The binder, a nanobody, covers a surface of dynein light chain from Spirotrichea made of beta strands bearing aromatic and aliphatic side chains, an adjoining helix and nearby loops. Its CDR2 and CDR3 loops pair with the target's backbone, while CDR1 rests against the strands.

Target sequence: MASEERKDNKKPFKGAKVEWPADMPDDMLEDAIAISKKTLDEHDFEADGVEIARKVKKHMDEKWEPYWHVFLGKSFGCHSVHERNRFVYFTFEPSKISFLIYKAS

Starting nanobody: QVQLVESGGGLVQTGGSLRLSCAASGRTSRIILMGWFRQAPGKEREFVSSILLEIGVAFYANSVKGRFTISRDNAKNTVYLQMNSLKAEDTAVYYCAAADDAEALVNSPGSYAYWGQGTQVTVSS

Folding the sequences together gives this model.
């Protein structure tokens, strides 16, 4: 049987649309989205965007082992050829704030 | 400690194509994200495109998505911006930029520590 719980990149998860099939386990994916949503809710993106990225990176490094890279921005498109790093790319609606989170080699 | 040198700018007609190059030198192993911003007369510098060097993930401003393609050649420490279907509003000085932080705002100039001197792109009818 195919995995029926696999997220498709058109369905929101906790208010985030995962734009590609993620390269990480579901619990790690859910945690990455959750910490990103929580941190966005606690901050003003326009004033604190770098601090948001820093806090999400700190969480991922502490919970899922270093070294994670966290990149975010508003209203941009993304294109990937990605093979082996743990990564996820998701976008919150309606803010159009996107995160790319991946584990560095 | 990082120097960025752009090339490939010039004059081109609407609908035409240009390819920009940006070669990095110096402490290039610290660079994580490289890309392009542009500045037209009387406007603020705006994000165009950037690419994560390790994993090849590319980001694009909505105004250039589908027309511009960024790519990298890590062996040469060089990124390229292929610009197709050029329009008059693409006329600007194009700046190469690089970031060495593990966390950044992709479309904010403040996230990029290193900058080239720019190359002029002029699109005429």
């Amino acid at each position: 049987m195919a995995s029926e719980e696999r997220k498709d990149n058109k369905k929101p998860f906790k208010g985030a649309k995962v734009e590609w099939p993620a390269d990480m386990p579901d619990d790690m994916l859910e945690d990455a989205i959750a910490i990103s949503k929580k941190t966005l809710d606690e901050h003003d993106f326009e004033a604190d965007g770098v601090e948001i990225a820093r806090k999400v990176k700190k969480h991922m490094d502490e919970k899922w082992e270093p070294y994670w890279h966290v990149f975010l921005g508003k209203s941009f498109g993304c294109h990937s050829v990605h093979e082996r790093n743990r990564f996820v790319y998701f976008t919150f609606e309606p803010s159009k704030i996107s995160f790319l989170i991946y584990k560095a080699s | 400690q990082v120097q960025l040198v752009e090339s490939g700018g010039g004059l081109v007609q609407t609908g035409g194509s240009l390819r920009l190059s940006c070669a990095a030198s110096g402490r290039t192993s610290r660079i994580i994200l490289m890309g392009w911003f542009r500045q037209a007369p009387g406007k603020e510098r705006e994000f165009v495109s950037s690419i994560l060097l390790e994993i090849g993930v590319a980001f694009y401003a909505n105004s250039v998505k589908g027309r511009f393609t960024i790519s990298r050649d890590n062996a040469k420490n060089t990124v390229y911006l292929q610009m197709n279907s050029l329009k008059a509003e693409d006329t600007a000085v194009y700046y190469c930029a690089a970031a060495d932080d593990a966390e950044a705002l992709v479309n904010s100039p403040g996230s990029y520590a290193y900058w080239g001197q720019g190359t002029q792109v002029t699109v005429s009818s």

Numbering is sequential along each chain and follows no antibody scheme. All structures and changes in binding here are computed, not measured. Each design modifies the incumbent, the best design so far.

## Design 1: p.Leu105Val

Leu105 in CDR3 lies against target Phe45, Gly49, Val50 and Leu72. Where p.Leu105Val is made, predicted affinity climbs, and this design becomes the incumbent. Valine keeps these contacts except Phe45, while binder Glu103 leaves target Lys57. The contacts do not explain the gain, but valine's preference for an extended backbone may help.

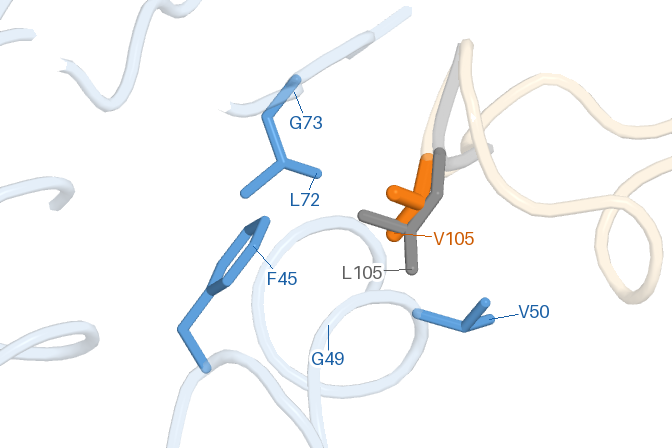
Binder p.Leu105Val, with the old side chain gray, the new one orange, and target Phe45, Val50 and Leu72 blue. Dashes in these pictures mark polar contacts in a single prediction; the discussion ignores those that don't recur across predictions.

## Design 2: p.Leu33Asp/p.Phe59Ile

Leu33 in CDR1 touches target Phe71, and Phe59 in CDR2 covers target Phe76, Cys78 and Leu100. Relative to the incumbent, predicted binding deteriorates with p.Leu33Asp/p.Phe59Ile. Aspartate finds no lasting partner, and isoleucine reaches only Phe76. Lost hydrophobic contact at either site could be responsible, although binder Leu52 and Val57 pick up Leu100 and Cys78, respectively.

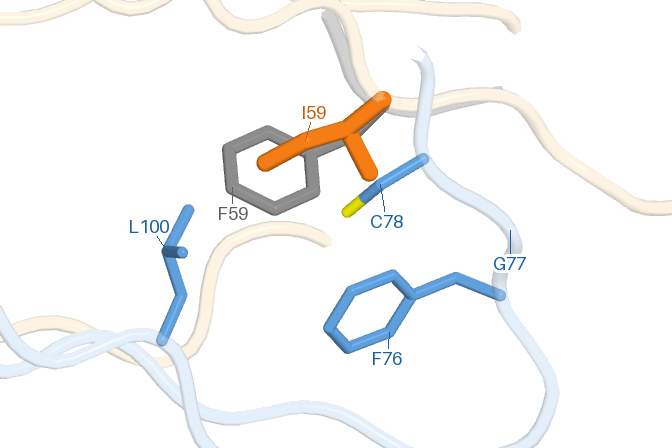
Binder p.Phe59Ile beside target Phe76, Cys78 and Leu100.

## Design 3: p.Glu54Ala/p.Asn107Gly

Glu54 in CDR2 meets the target's terminal Ala104 and Ser105, hydrogen bonding to the latter. Asn107 in CDR3 bonds to the backbone of target Lys74. Carrying p.Glu54Ala/p.Asn107Gly, the binder is expected to attach much less firmly. Alanine only grazes target Glu83, and glycine holds nothing consistently. The missing hydrogen bonds probably matter, though the substitutions cannot be judged separately.

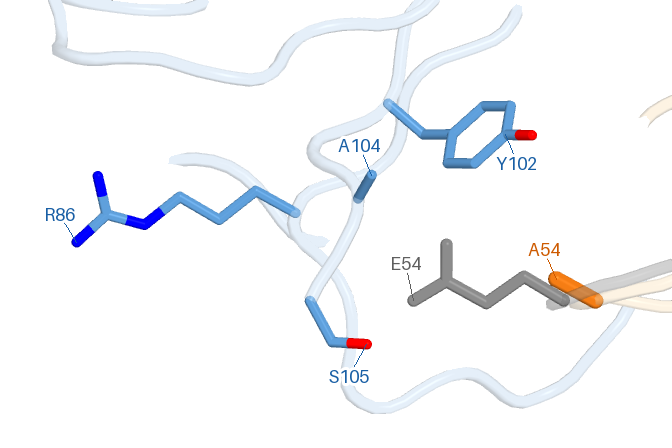
Binder p.Glu54Ala with target Arg86, Ala104 and Ser105.

## Design 4: p.Ala102Pro

Ala102 in CDR3 sits against target Lys57 and His69 and pairs its backbone with target Val70. The prediction is that p.Ala102Pro leaves the nanobody binding less tightly. Proline keeps the same contacts, so they offer no explanation, but its ring may constrain the loop unfavourably in this incumbent.

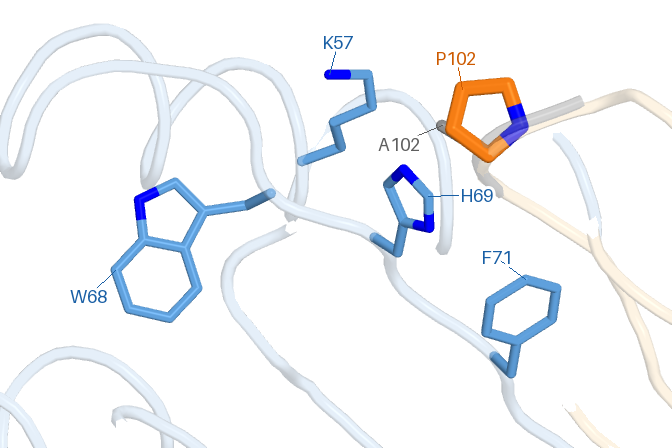
Binder p.Ala102Pro near target Lys57, Trp68 and His69.

## Design 5: p.Asn107Tyr

Binder Asn107, which hydrogen bonds to the backbone of target Lys74, now changes alone. Under p.Asn107Tyr, the modelled interaction is strongly disfavoured. Tyrosine lies against target Phe45, Gly73 and Lys74 without that bond, while binder Leu52 gains target Leu100 and binder Val57 gains target Trp20. The added contact seems a poor exchange for asparagine's compact, polar fit.

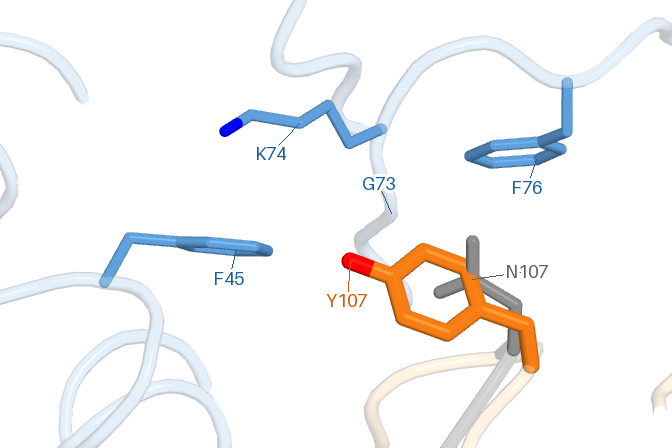
Binder p.Asn107Tyr with target Phe45, Gly73 and Lys74.

## Design 6: p.Ile32Asn/p.Glu54Trp

Ile32 in CDR1 rests on target His69 and Phe71, and binder Glu54 holds the end of the target chain. Computation places p.Ile32Asn/p.Glu54Trp below the incumbent. Asparagine instead hydrogen bonds to target Tyr102, and tryptophan merely brushes His69. Binder Glu103 gains target Val70, but binder Leu52 and Phe59 lose target Tyr102 and Leu100, respectively. Both polar and hydrophobic losses may contribute.

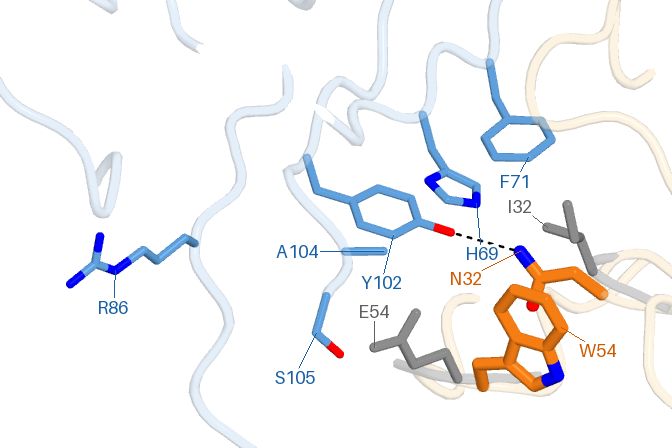
Binder p.Ile32Asn/p.Glu54Trp with target His69, Phe71, Tyr102 and Ser105.

## Design 7: p.Leu52Ile

Leu52 in CDR2 contacts the target's aromatic Phe71 and Tyr102. Where p.Leu52Ile is made, predicted affinity is essentially preserved, and the incumbent keeps leucine. Isoleucine touches the same residues, suggesting that different branching is tolerated when size and hydrophobicity stay alike.

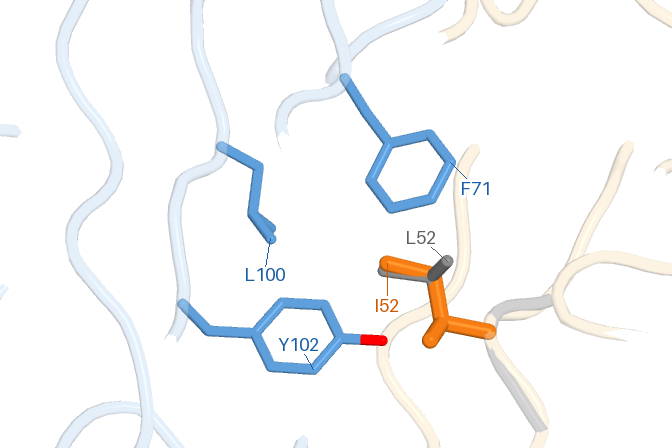
Binder p.Leu52Ile beside target Phe71, Leu100 and Tyr102.

## Design 8: p.Ala58Asn/p.Asn107Asp

Ala58 in CDR2 pairs its backbone with target His79, while binder Asn107 bonds to the backbone of target Lys74. For p.Ala58Asn/p.Asn107Asp, computed binding deteriorates relative to the incumbent.

Asn58 trades its backbone pairing for a hydrogen bond to target Ser80. Asp107 keeps the Lys74 bond, bonds to target Ser75 and touches target Gly73 and Phe76; binder Val106 also reaches Phe76. The lost pairing, or the cost of partly burying a charge, may outweigh these additions.

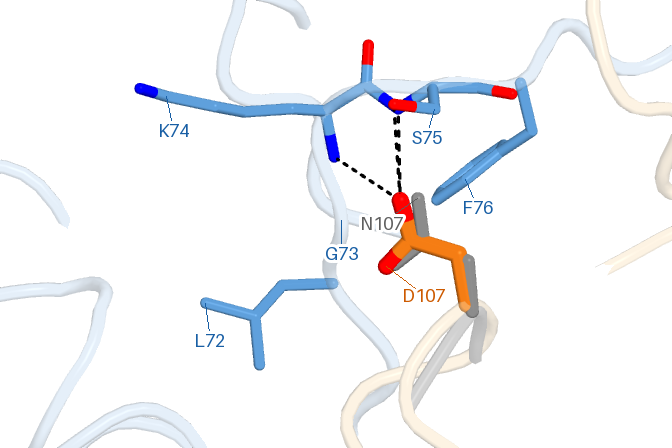
Binder p.Asn107Asp with target Lys74, Ser75 and Phe76.

## Design 9: p.Ile32Glu

Binder Ile32 offers a hydrophobic surface to target His69 and Phe71. Carrying p.Ile32Glu, the binder is predicted to attach far less firmly. It adopts a different pose, with glutamate forming a salt bridge to target Lys14. The original aromatic patch probably suits a nonpolar partner, and a new salt bridge is no guarantee of improvement.

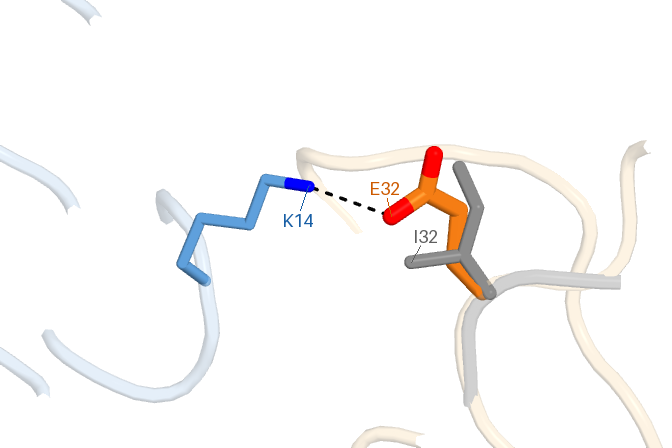
Binder p.Ile32Glu with target Lys14, the old binder superimposed on the new pose.

## Design 10: p.Val105Asp

Binder Val105 nestles against target Gly49, Val50 and Leu72. In the model, p.Val105Asp leaves the nanobody binding far less tightly. No reliable bound arrangement emerges, so new contacts cannot be assigned. A site that accepts leucine and valine probably cannot repay the cost of stripping water from a carboxylate.

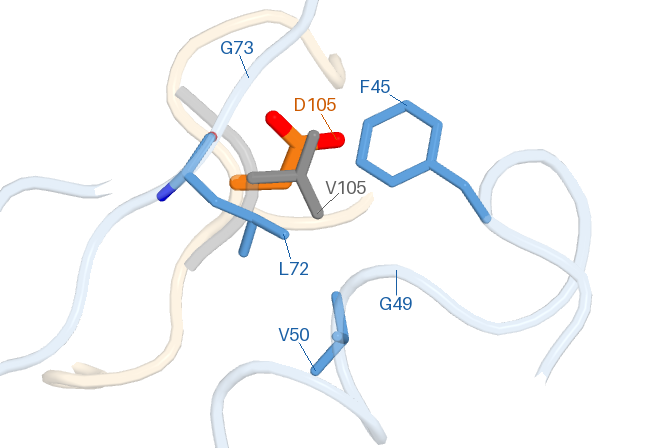
Binder p.Val105Asp laid onto the earlier pose, with target Gly49, Val50 and Leu72.

## Design 11: p.Ala102Val

Binder Ala102 has only a methyl side chain where it meets target Lys57 and His69. Under p.Ala102Val, interaction is predicted to be strongly disfavoured. Those contacts and the backbone bond to target Val70 all survive, leaving the cause unclear. Together with the proline result, this hints at limited room for a larger residue.

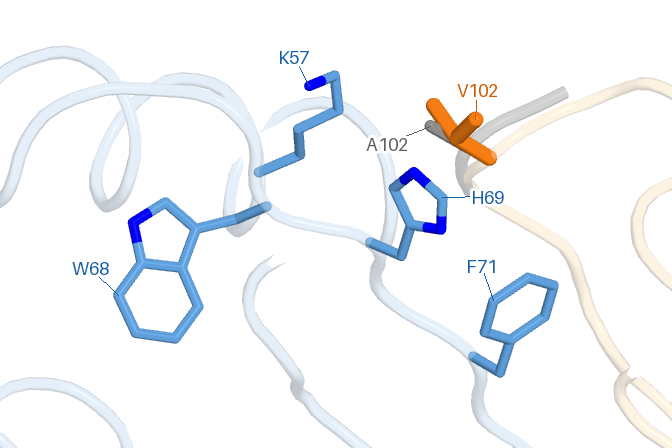
Binder p.Ala102Val near target Lys57, Trp68 and His69.

## Design 12: p.Leu52Phe

An aromatic ring replaces binder Leu52, the neighbour of target Phe71 and Tyr102. Modelling puts p.Leu52Phe far below the incumbent, and the binder can no longer be placed with confidence. Since isoleucine is tolerated, the likely problem is the ring's size and rigid shape.

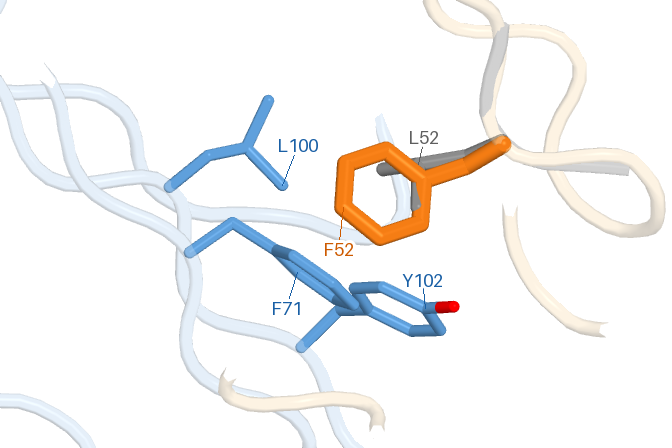
Binder p.Leu52Phe laid onto the earlier pose, with target Phe71, Leu100 and Tyr102.

## Design 13: p.Ile32Leu/p.Phe59Trp

Binder Ile32 touches target His69 and Phe71, and binder Phe59 touches target Phe76, Cys78 and Leu100. Compared with the incumbent, predicted binding deteriorates for p.Ile32Leu/p.Phe59Trp. Leucine retains only His69, tryptophan keeps phenylalanine's partners, and binder Val57 gains target Trp20. Either the lost Phe71 contact or the larger ring could account for the decline.

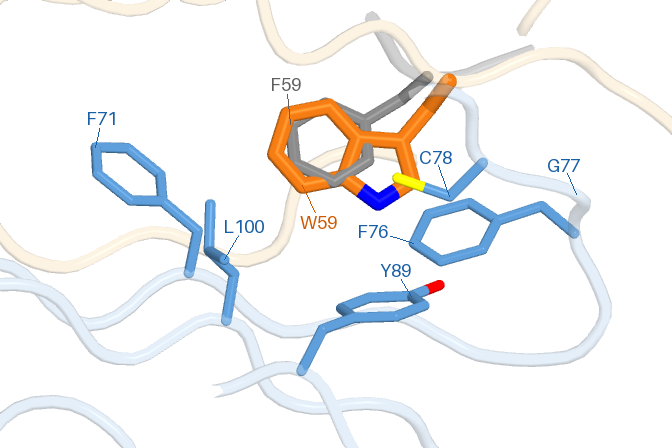
Binder p.Phe59Trp beside target Phe76, Cys78 and Leu100.

## Design 14: p.Leu33Met/p.Glu103Tyr

Binder Leu33 contacts target Phe71. Glu103 in CDR3 lies on the target helix at Ala53 and Arg54, forming a salt bridge with the arginine. Carrying p.Leu33Met/p.Glu103Tyr, the binder is expected to attach more firmly, and both substitutions join Val105 in the new incumbent.

Methionine keeps Phe71. Tyrosine gives up the salt bridge but spans target Val50, Ala53, Arg54 and Lys57. Arginine and lysine have hydrocarbon stems that can support a ring, so broader helix coverage is a plausible reason, though methionine's share is unknown.

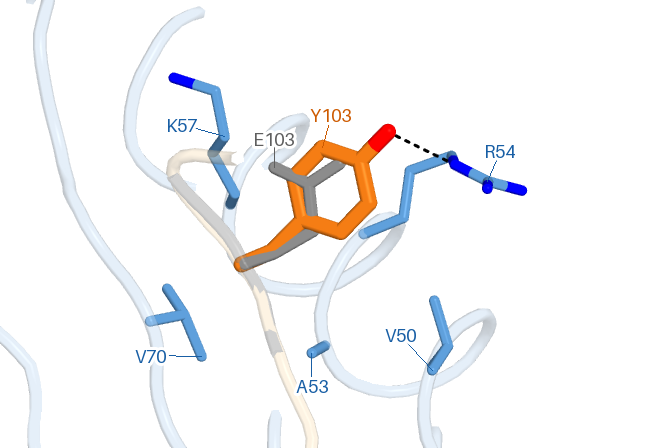
Binder p.Glu103Tyr with target Val50, Ala53, Arg54 and Lys57.

## Design 15: p.Val106Ser

Val106 in CDR3 leans on target Phe71 and pairs its backbone with target Leu72. By prediction, p.Val106Ser leaves the nanobody binding less tightly than the new incumbent. Serine keeps the pairing but loses Phe71. Binder Asn107 gains target Phe76, while binder Glu54 loses the salt bridge it makes to target Arg86 in the incumbent. Backbone pairing seems to benefit from hydrophobic support here.

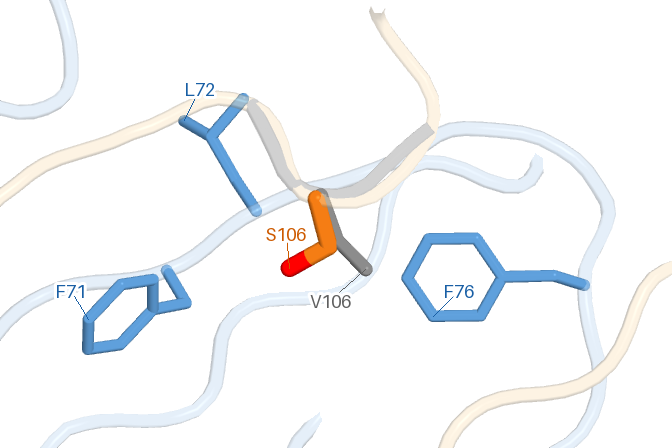
Binder p.Val106Ser beside target Phe71, Leu72 and Phe76.

## Design 16: p.Val57Glu

In the incumbent, Val57 of CDR2 sits against target Phe87 and Leu100. Under p.Val57Glu, the computed interaction is heavily disfavoured. There is no trustworthy pose to inspect, but a longer, charged side chain probably fits poorly among these hydrophobic neighbours.

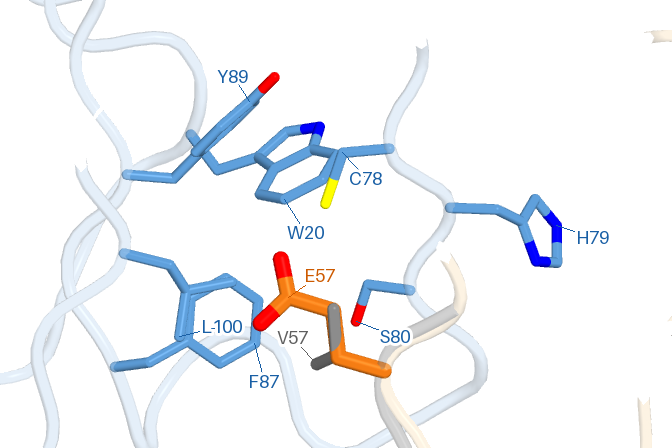
Binder p.Val57Glu laid onto the earlier pose, with target Trp20, Phe87 and Leu100.

## Design 17: p.Asp101Thr/p.Ala102Pro

Asp101 in CDR3 only skims target Phe71, while binder Ala102 touches target Lys57 and His69 and pairs with target Val70. Computation places p.Asp101Thr/p.Ala102Pro about level with the incumbent, and neither substitution is kept. The contacts are unchanged. Threonine may offset the cost proline shows in design 4, or the substitutions adopted since then may make proline easier to accommodate.

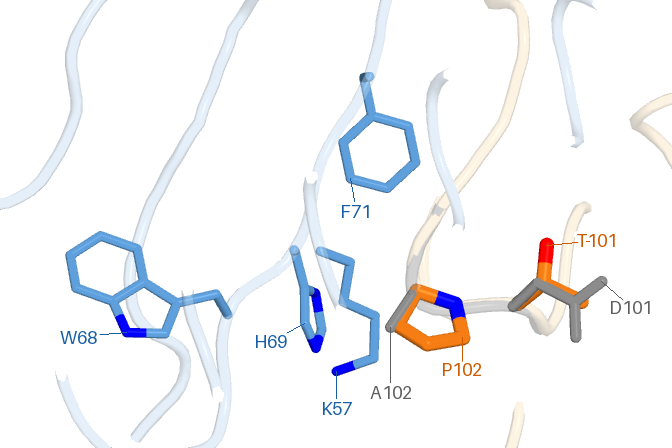
Binder p.Asp101Thr/p.Ala102Pro near target Lys57, His69 and Phe71.

## Design 18: p.Ala104Val/p.Asn107Tyr

Ala104 in CDR3 pairs its backbone with target Val70 and Leu72 and touches target Phe71; binder Asn107 bonds to the backbone of target Lys74. Where p.Ala104Val/p.Asn107Tyr is made, predicted affinity falls steeply. Valine preserves alanine's contacts, and tyrosine, this time keeping the Lys74 bond, also meets target Phe45, Gly73 and Phe76. Crowding is possible, but because tyrosine alone fares so poorly in design 5, valine's effect remains unknown.

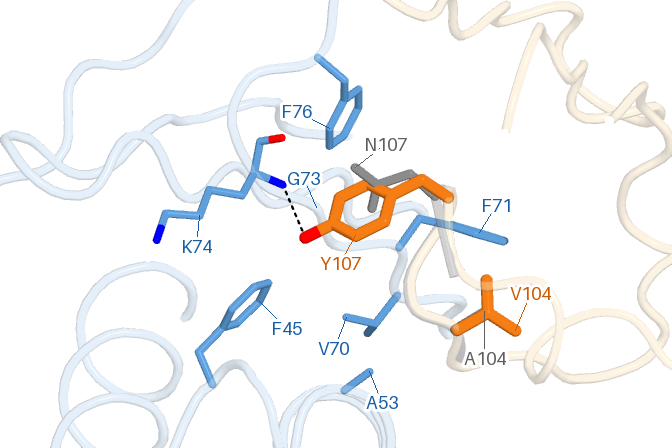
Binder p.Ala104Val/p.Asn107Tyr with target Phe45, Val70, Phe71 and Lys74.

## The resulting nanobody

The best overall is design 14, carrying p.Leu33Met/p.Glu103Tyr/p.Leu105Val. It is predicted to bind far better than the starting nanobody, and its interface is modelled with confidence.

Final sequence: QVQLVESGGGLVQTGGSLRLSCAASGRTSRIIMMGWFRQAPGKEREFVSSILLEIGVAFYANSVKGRFTISRDNAKNTVYLQMNSLKAEDTAVYYCAAADDAYAVVNSPGSYAYWGQGTQVTVSS

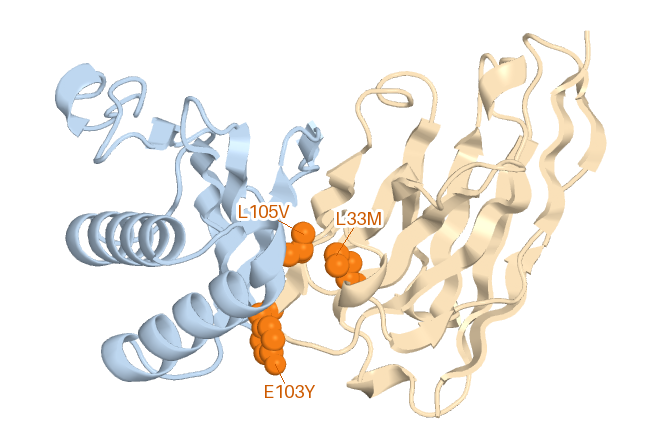
The whole complex, with the target pale blue, the binder pale orange and the side chains that differ from the start as orange spheres.

The predictions favour a binder that pairs with the target's backbone and surrounds that pairing with well-fitted hydrophobic side chains. Binder positions 58 and 60 pair with target His79 and Gly77, and binder positions 102, 104 and 106 with target Val70 and Leu72. Around target Phe71, the favoured binder residues are Ile32, Met33, Val106 and leucine or isoleucine at 52, while binder Val57 and Phe59 cover the patch around target Leu100.

Along the target helix, the predictions favour a compact hydrophobic residue at binder position 105 and a tyrosine at 103, the latter tested only alongside Met33. Alanine is the safest choice at binder position 102. Binder Glu54 and Asn107 supply polar contacts worth retaining, although the evidence for Glu54 comes only from paired substitutions.

The main things to avoid in the binder, by these predictions, are negative charge at the hydrophobic positions 32, 57 and 105, a small polar residue at 106, and added bulk at 52, 102 and 107.